# Editing a minibinder against a LytTR family regulator

The target was a LytTR family transcriptional regulator from Pedobacter sp.

Target sequence: MLFNKIYMNSIQLPGYANLTAIKLIVWLEGEANYTRVHYQDGTTTLVTKSLNHFEQYGHFVRVHRSIMVNSVYVHEFTSNKGRSGLLRLSTGTRVPVSRTHLPMVGSLFGVKQ

Starting binder sequence: QRTYRFTPEDTELLNQMLGLQLVLTGRSKVVGPPSPEERRAIMREYMRIRRARFRRVREANAQ

Predicted complex (target, then binder):
Amino acid sequence: MLFNKIYMNSIQLPGYANLTAIKLIVWLEGEANYTRVHYQDGTTTLVTKSLNHFEQYGHFVRVHRSIMVNSVYVHEFTSNKGRSGLLRLSTGTRVPVSRTHLPMVGSLFGVKQ
Amino acid sequence: QRTYRFTPEDTELLNQMLGLQLVLTGRSKVVGPPSPEERRAIMREYMRIRRARFRRVREANAQ
Repeated sequence: MLFNKIYMNSIQLPGYANLTAIKLIVWLEGEANYTRVHYQDGTTTLVTKSLNHFEQYGHFVRVHRSIMVNSVYVHEFTSNKGRSGLLRLSTGTRVPVSRTHLPMVGSLFGVKQ
Repeated sequence: QRTYRFTPEDTELLNQMLGLQLVLTGRSKVVGPPSPEERRAIMREYMRIRRARFRRVREANAQ
């Protein structure tokens, strides 16, 4: 039995038999114990797993208690000196970055250019 | 206030590196997200590739 690293192109959303291409998922919104999946075409689905379920996929970055974003959609990151932040996605969507999540988000998107 | 902007090439590369999973050959299983140590290694490699790309663009513009 051998180990390999592979890129996960698709995931099976809880409650759905078919695979969903990760590139179609823009961001994830926590709603109590459910997650609303936001797609690039503007539609959403509701899945019966909390946002924590999606932390197993490195594609998604937790930026707020109730928000994860697909890193491929990040267009801009604005940081307010370690107190707050804003991500603008390539779809035009703007999401807040909470103070608690700024260190992680800053390590990924606050890189010197 | 500081603003950082990303090209599709930057975020595609980062997403590809963050989305790699360790799986057993012959039985696909997601083992989970990169550990903190793995994430730091990914960022080092990402920055190395990005800097090399930037250097090549600069060299091309100088010719």

All structures and binding outcomes described here were computed predictions, not measurements.

1. The first mutant carried three binder edits: E to P at position 12, and L to I at positions 22 and 24. All lay in the first helix, where E12 grazed target V72, L22 rested on target F3 and K5, and L24 on target M1 and F3. The mutant scored far below the start, which remained the working design. No reliable bound structure emerged. Proline interrupts helical hydrogen bonding and β-branched isoleucine suits helices less well than leucine, so a disturbed helix was a plausible cause.

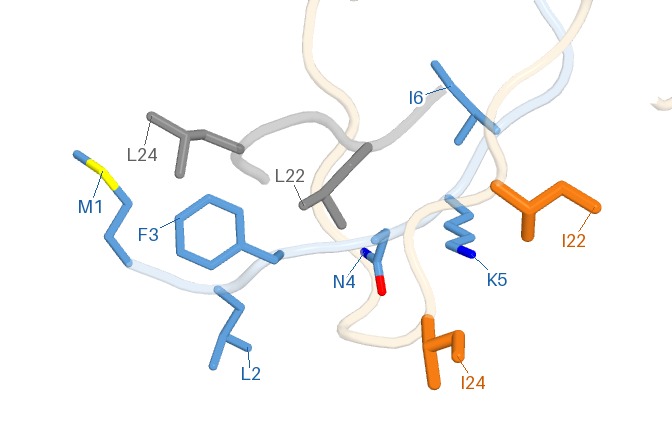
L to I at positions 22 and 24, overlaid on the earlier pose, with old side chains in gray, new ones in orange and target residues M1 through I6 in blue. Only one of the repeated predictions is pictured each time, with dashes for its possible hydrogen bonds; some don't hold up in repeat predictions, and the text doesn't count them.

2. Next came R to Q at position 2, V to N at position 23 and G to Y at position 32. Binder R2, in the strand, made a backbone hydrogen bond with target S79. Binder V23 bonded similarly to target N4 and lay against target I6, while the loop residue G32 brushed target Q56. Together the edits were predicted to weaken binding greatly, and the binder could not be placed with confidence. Losing a hydrophobic contact or a flexible glycine may have been responsible.

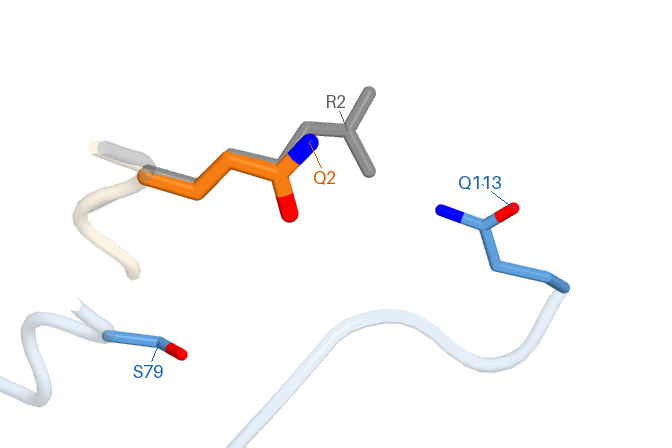
R to Q at position 2, with target S79 and Q113.

3. A single edit, L to A at position 14, shortened a first-helix side chain that touched target F109. It was computed to be favorable, and this mutant became the working design. The binder shifted, with A14 meeting target L108 and F109, and binder F6 gaining target E76, F77 and V111. Binder Y4 and T11 gave up some contacts. The smaller side chain probably let the helix settle differently against this hydrophobic patch.

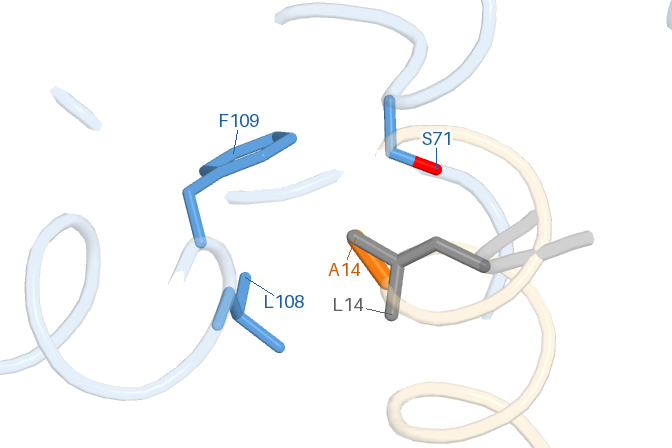
L to A at position 14, with target S71, L108 and F109.

4. Y to N at position 4 was paired with L to F at position 18. In the strand, binder Y4 covered target F77 and V111 and hydrogen bonded to the backbones of target F77 and K112. In the first helix, L18 nestled among target G58, H59, V61 and L108. Predicted binding weakened sharply, and the pair was dropped. No dependable complex was obtained. Asparagine may have been too small and polar to replace the ring, or phenylalanine too bulky for the leucine's site.

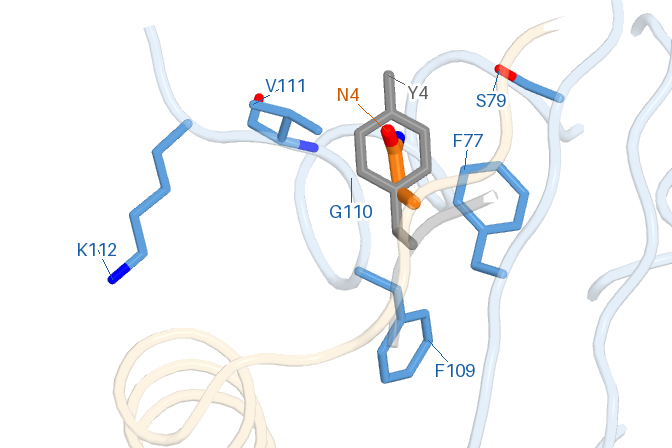
Y to N at position 4, with target F77, S79 and F109 through K112.

5. This mutant combined Q to N at position 21, in the first helix, with R to N at position 39, in the second. The old residues only skimmed target M104 and S107, respectively. It scored far below the working design and was discarded. Its placement was uncertain, and such marginal contacts did not explain the loss. Asparagine's low helix propensity offered one possible reason.

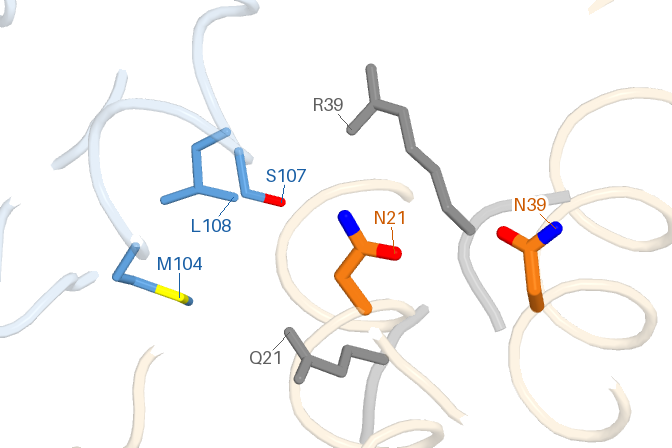
Q to N at position 21 and R to N at position 39, overlaid on the earlier pose, with target M104, S107 and L108.

6. The edits were N to T at position 15 and K to Q at position 29. Binder N15, in the first helix, hydrogen bonded to target H59 and S71 and leaned on target H59 and V72. The loop residue K29 touched target E55 and bonded to the backbone of target N52. The combination was computed to be unfavorable and was not kept. Binder T15 retained only the bond to target S71. Binder Q29 touched target E55, V61 and M104 and bonded to the backbones of target F60 and R62, but binder V30 lost its backbone bond to target E55. The new loop contacts apparently did not repay the losses.

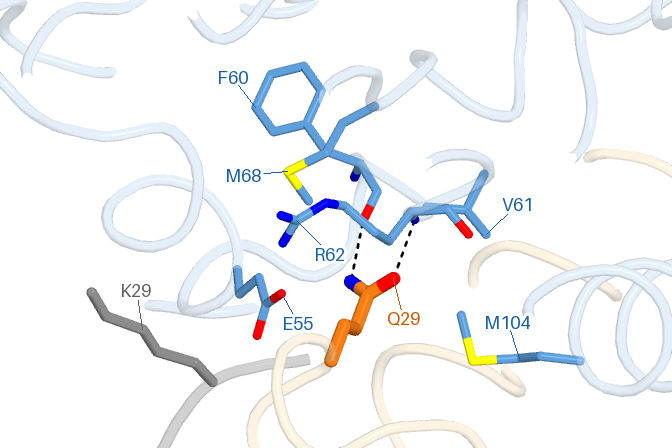
K to Q at position 29, with the old binder overlaid on the new pose, near target E55, F60, V61, R62 and M104.

7. R to N at position 5 accompanied R to L at position 39. From the strand, binder R5 lay against target H75 and E76, forming a salt bridge with the latter, while binder R39 scarcely reached target S107. A large weakening of binding was predicted, so the working design stood. The mutant had no well-defined pose. Loss of the salt bridge was a reasonable suspect, although position 39 had also changed in mutant 5 and could not be cleared.

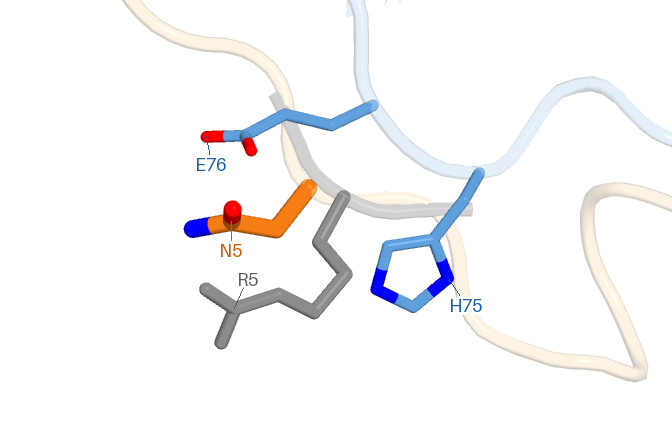
R to N at position 5, with target H75 and E76.

8. The lone edit I to V at position 49 trimmed a second-helix residue in faint contact with target Y7. It was computed to be strongly unfavorable and was rejected. No trustworthy binding arrangement remained, which the contact alone could not explain. The isoleucine may have supported the binder's own fold.

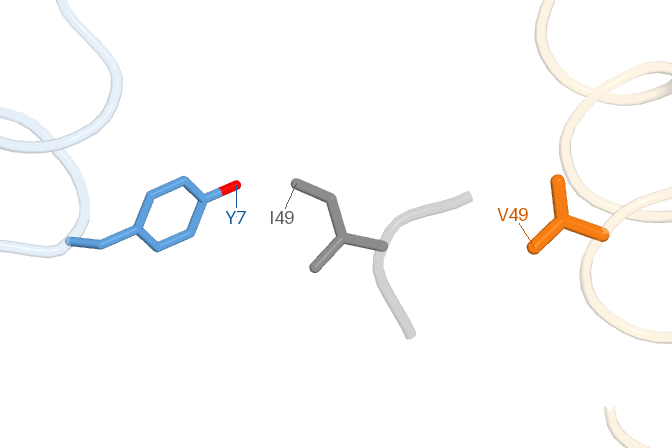
I to V at position 49, overlaid on the earlier pose, with target Y7.

9. R to K at position 2 was combined with R to Y at position 53. Binder R2 held target S79 through the backbone, and R53, in the second helix, had no consistent target partner. The mutant scored far above the working design and replaced it. Binder K2 kept the backbone bond, while Y53 lay against target L108 and hydrogen bonded to its backbone. The pose shifted, restoring the contact of binder Y4 with target G110 and the bond from binder T11 to target V72, while binder F6 lost the contacts gained in mutant 3. Tyrosine probably supplied a new anchor, with a ring suited to leucine and a hydroxyl suited to the backbone.

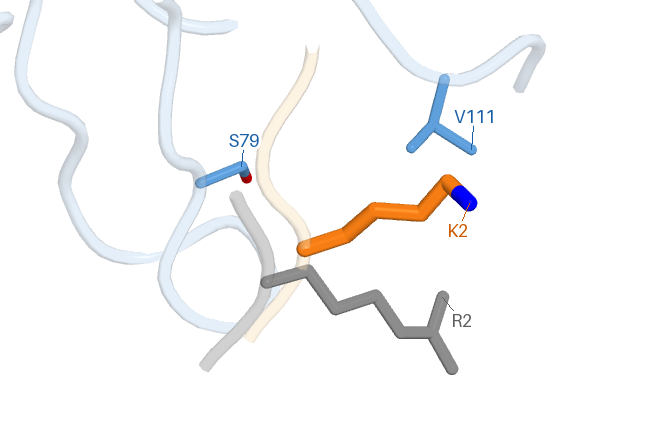
R to K at position 2, with target S79 and V111.

10. K to R at position 2 reversed one of those edits, at the residue paired with target S79. Predicted binding was essentially unchanged, and the working design kept lysine. The backbone bond persisted, and binder R27 gained a salt bridge to target E55. Since either basic residue served at position 2, the preceding gain could be assigned to binder Y53.

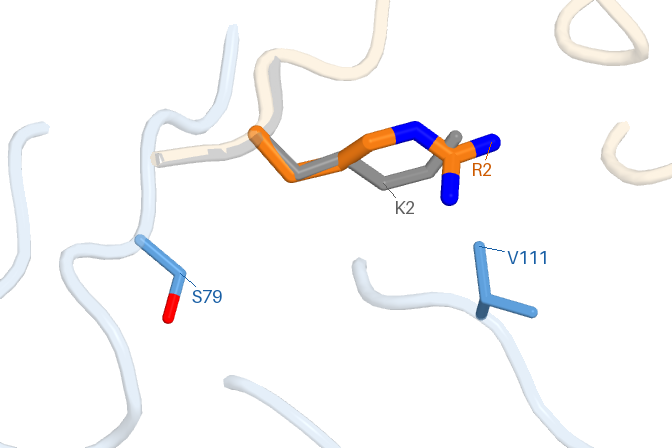
K to R at position 2, with target S79 and V111.

11. The next mutant had R to T at position 5 and T to F at position 11. Binder R5 formed the salt bridge with target E76. Binder T11, in the first helix, sat against target V72 and V74 and bonded to the former's backbone. These edits were predicted to weaken binding severely and were left behind. No credible pose was found. Threonine could not supply the charge, and phenylalanine lacked a hydroxyl and may have crowded the valines, so either edit could have done the damage.

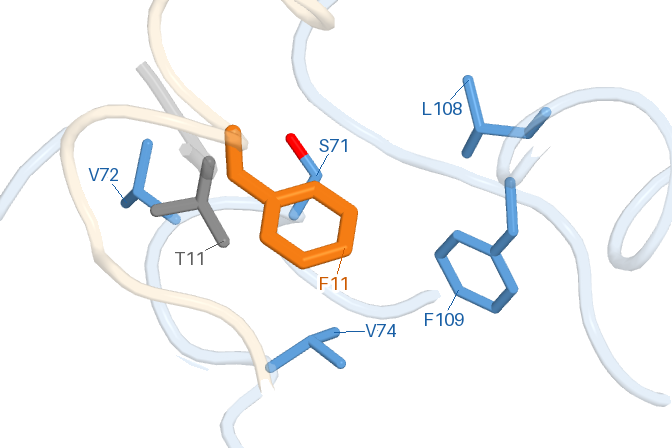
T to F at position 11, with target S71, V72, V74, L108 and F109.

12. F to L at position 6 came with N to D at position 15. The strand residue F6 contacted target V74 and F109 and bonded through its backbone to target H75, while binder N15 bridged target H59 and S71. The mutant scored below the working design, which was retained. Binder D15 preserved the asparagine's contacts, but L6 lost target V74, and binder L22 lost target Q56 and Y57, despite gains elsewhere. Reduced hydrophobic coverage or the cost of partly burying a charge might have explained the decline.

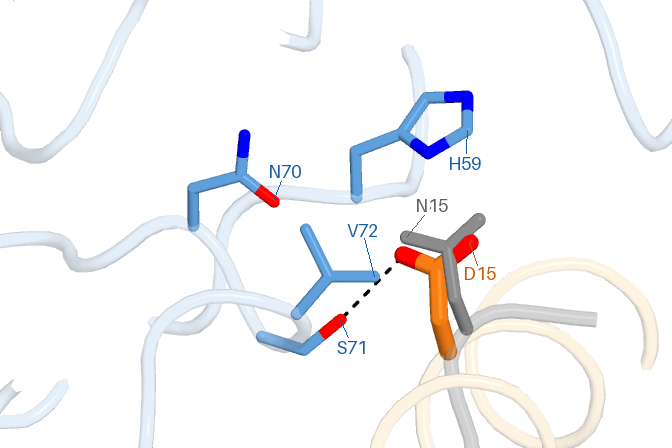
N to D at position 15, with target H59, N70, S71 and V72.

13. N to S at position 15 was tested alone, replacing the residue that bonded to target H59 and S71 and touched target V72. The edit was computed to be about neutral and was not adopted. Serine kept only the bond to target H59, while binder L22 gained target G58 and binder R58 gained target V111. The asparagine's full network thus appeared dispensable, at least with a small, neutral, polar replacement.

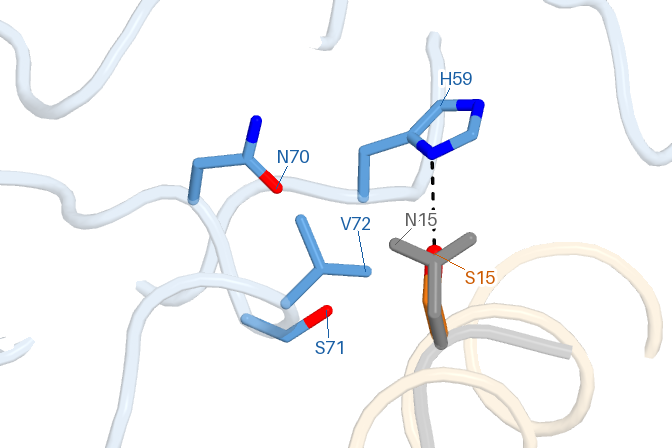
N to S at position 15, with target H59, N70, S71 and V72.

14. Three edits followed: K to R at position 2, G to I at position 19 and N to H at position 61. Binder K2 paired with target S79, G19 in the first helix just reached target I6 and G58, and N61 in the second had no lasting contact. The set was predicted to strengthen binding and entered the working design. Binder I19 fitted against target I6, Y7, G58 and H59, whereas R2 kept the backbone bond and H61 merely grazed target V111. Binder N15 lost its bond to target H59, and binder V31 its contact with target K5. Isoleucine filling the space left by glycine was the likeliest source of the gain, though it was not tested alone.

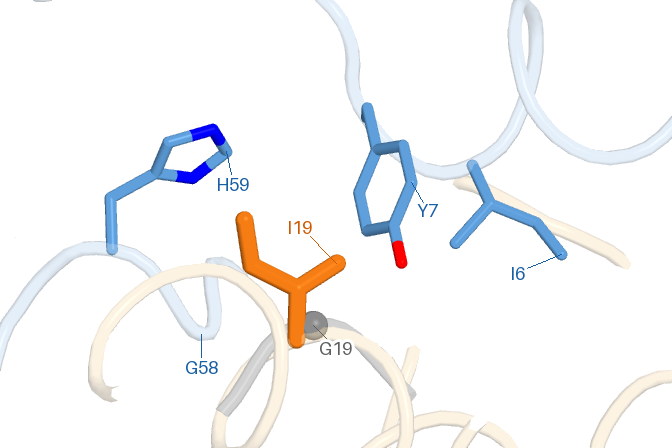
G to I at position 19, with target I6, Y7, G58 and H59.

15. L to A at position 22 was joined by H to N at position 61. Binder L22 lay across target Q56, Y57 and G58, and H61 lightly touched target V111. The mutant scored about level with the working design, which stayed in place. Binder A22 hardly reached target G58, but N61 settled on target V111, and binder R27 bonded to the backbone of target E55. Neither old side chain seemed essential, although opposing effects could have cancelled.

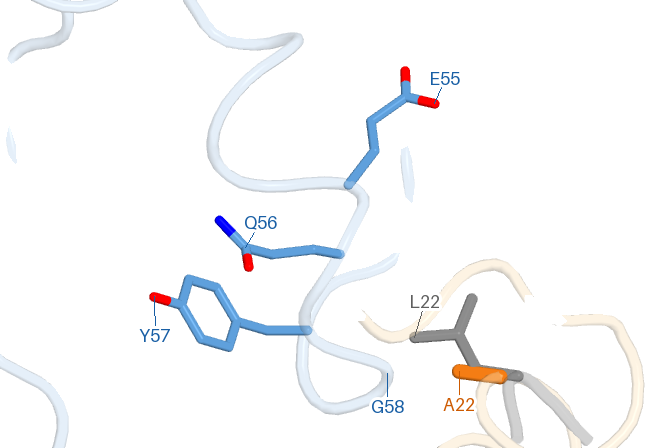
L to A at position 22, with target E55 through G58.

16. This mutant carried F to S at position 6, N to M at position 15 and S to L at position 28. Binder F6 covered target V74 and F109, N15 bonded to target S71 and touched target H59 and V72, and the loop residue S28 skimmed target Q56. The edits were computed to be highly unfavorable and were not carried forward. The bound geometry was left unresolved. Removing the aromatic ring or the polar group at position 15 may have undermined the interface.

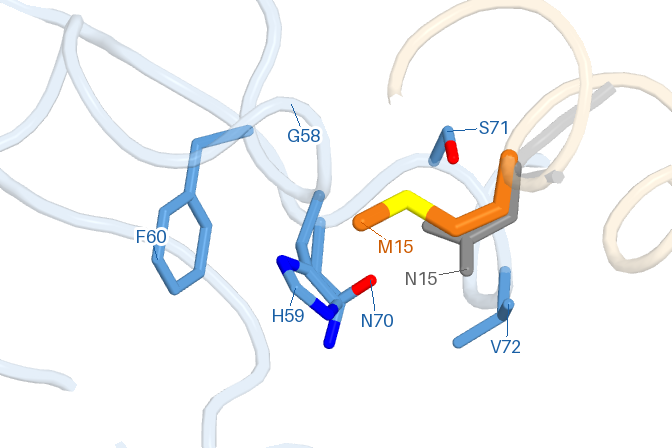
N to M at position 15, overlaid on the earlier pose, with target G58 through F60 and N70 through V72.

The best design was mutant 14, which scored far above the start and had a confidently predicted interface. Its net edits were L to A at position 14, G to I at position 19, R to Y at position 53 and N to H at position 61.

Final binder sequence: QRTYRFTPEDTELANQMLILQLVLTGRSKVVGPPSPEERRAIMREYMRIRRAYFRRVREAHAQ

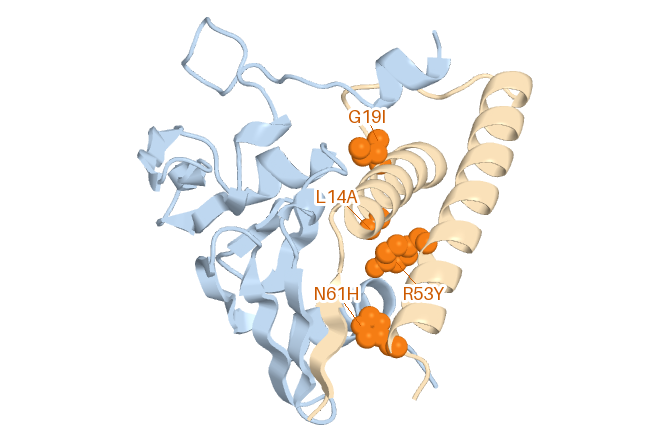
The final complex, with the target in pale blue, the binder in pale orange and side chains that differ from the start as orange spheres.

Against this target, the predictions favored a binder strand paired by its backbone with target H75, F77 and S79. Binder position 2 accepted arginine or lysine. The better designs kept aromatic residues at positions 4 and 6, over target V74, F77, F109 and V111, and arginine at position 5, opposite target E76, although these positions were only edited alongside others.

In the binder's first helix, the predictions favored threonine at position 11, a small alanine at 14, asparagine or serine at 15, leucine at 18 and, probably, a space-filling hydrophobic residue at 19, facing target I6 and Y7. The clearest gain came from tyrosine at position 53, against target L108. The predictions disfavored mutants that stripped the strand of its rings or of the charge at position 5, put bulky rings at 11 or 18, or introduced proline at 12 or asparagine at 21, 23 or 39. They also disfavored shortening binder I49, so scant contact with the target did not make a position safe to edit.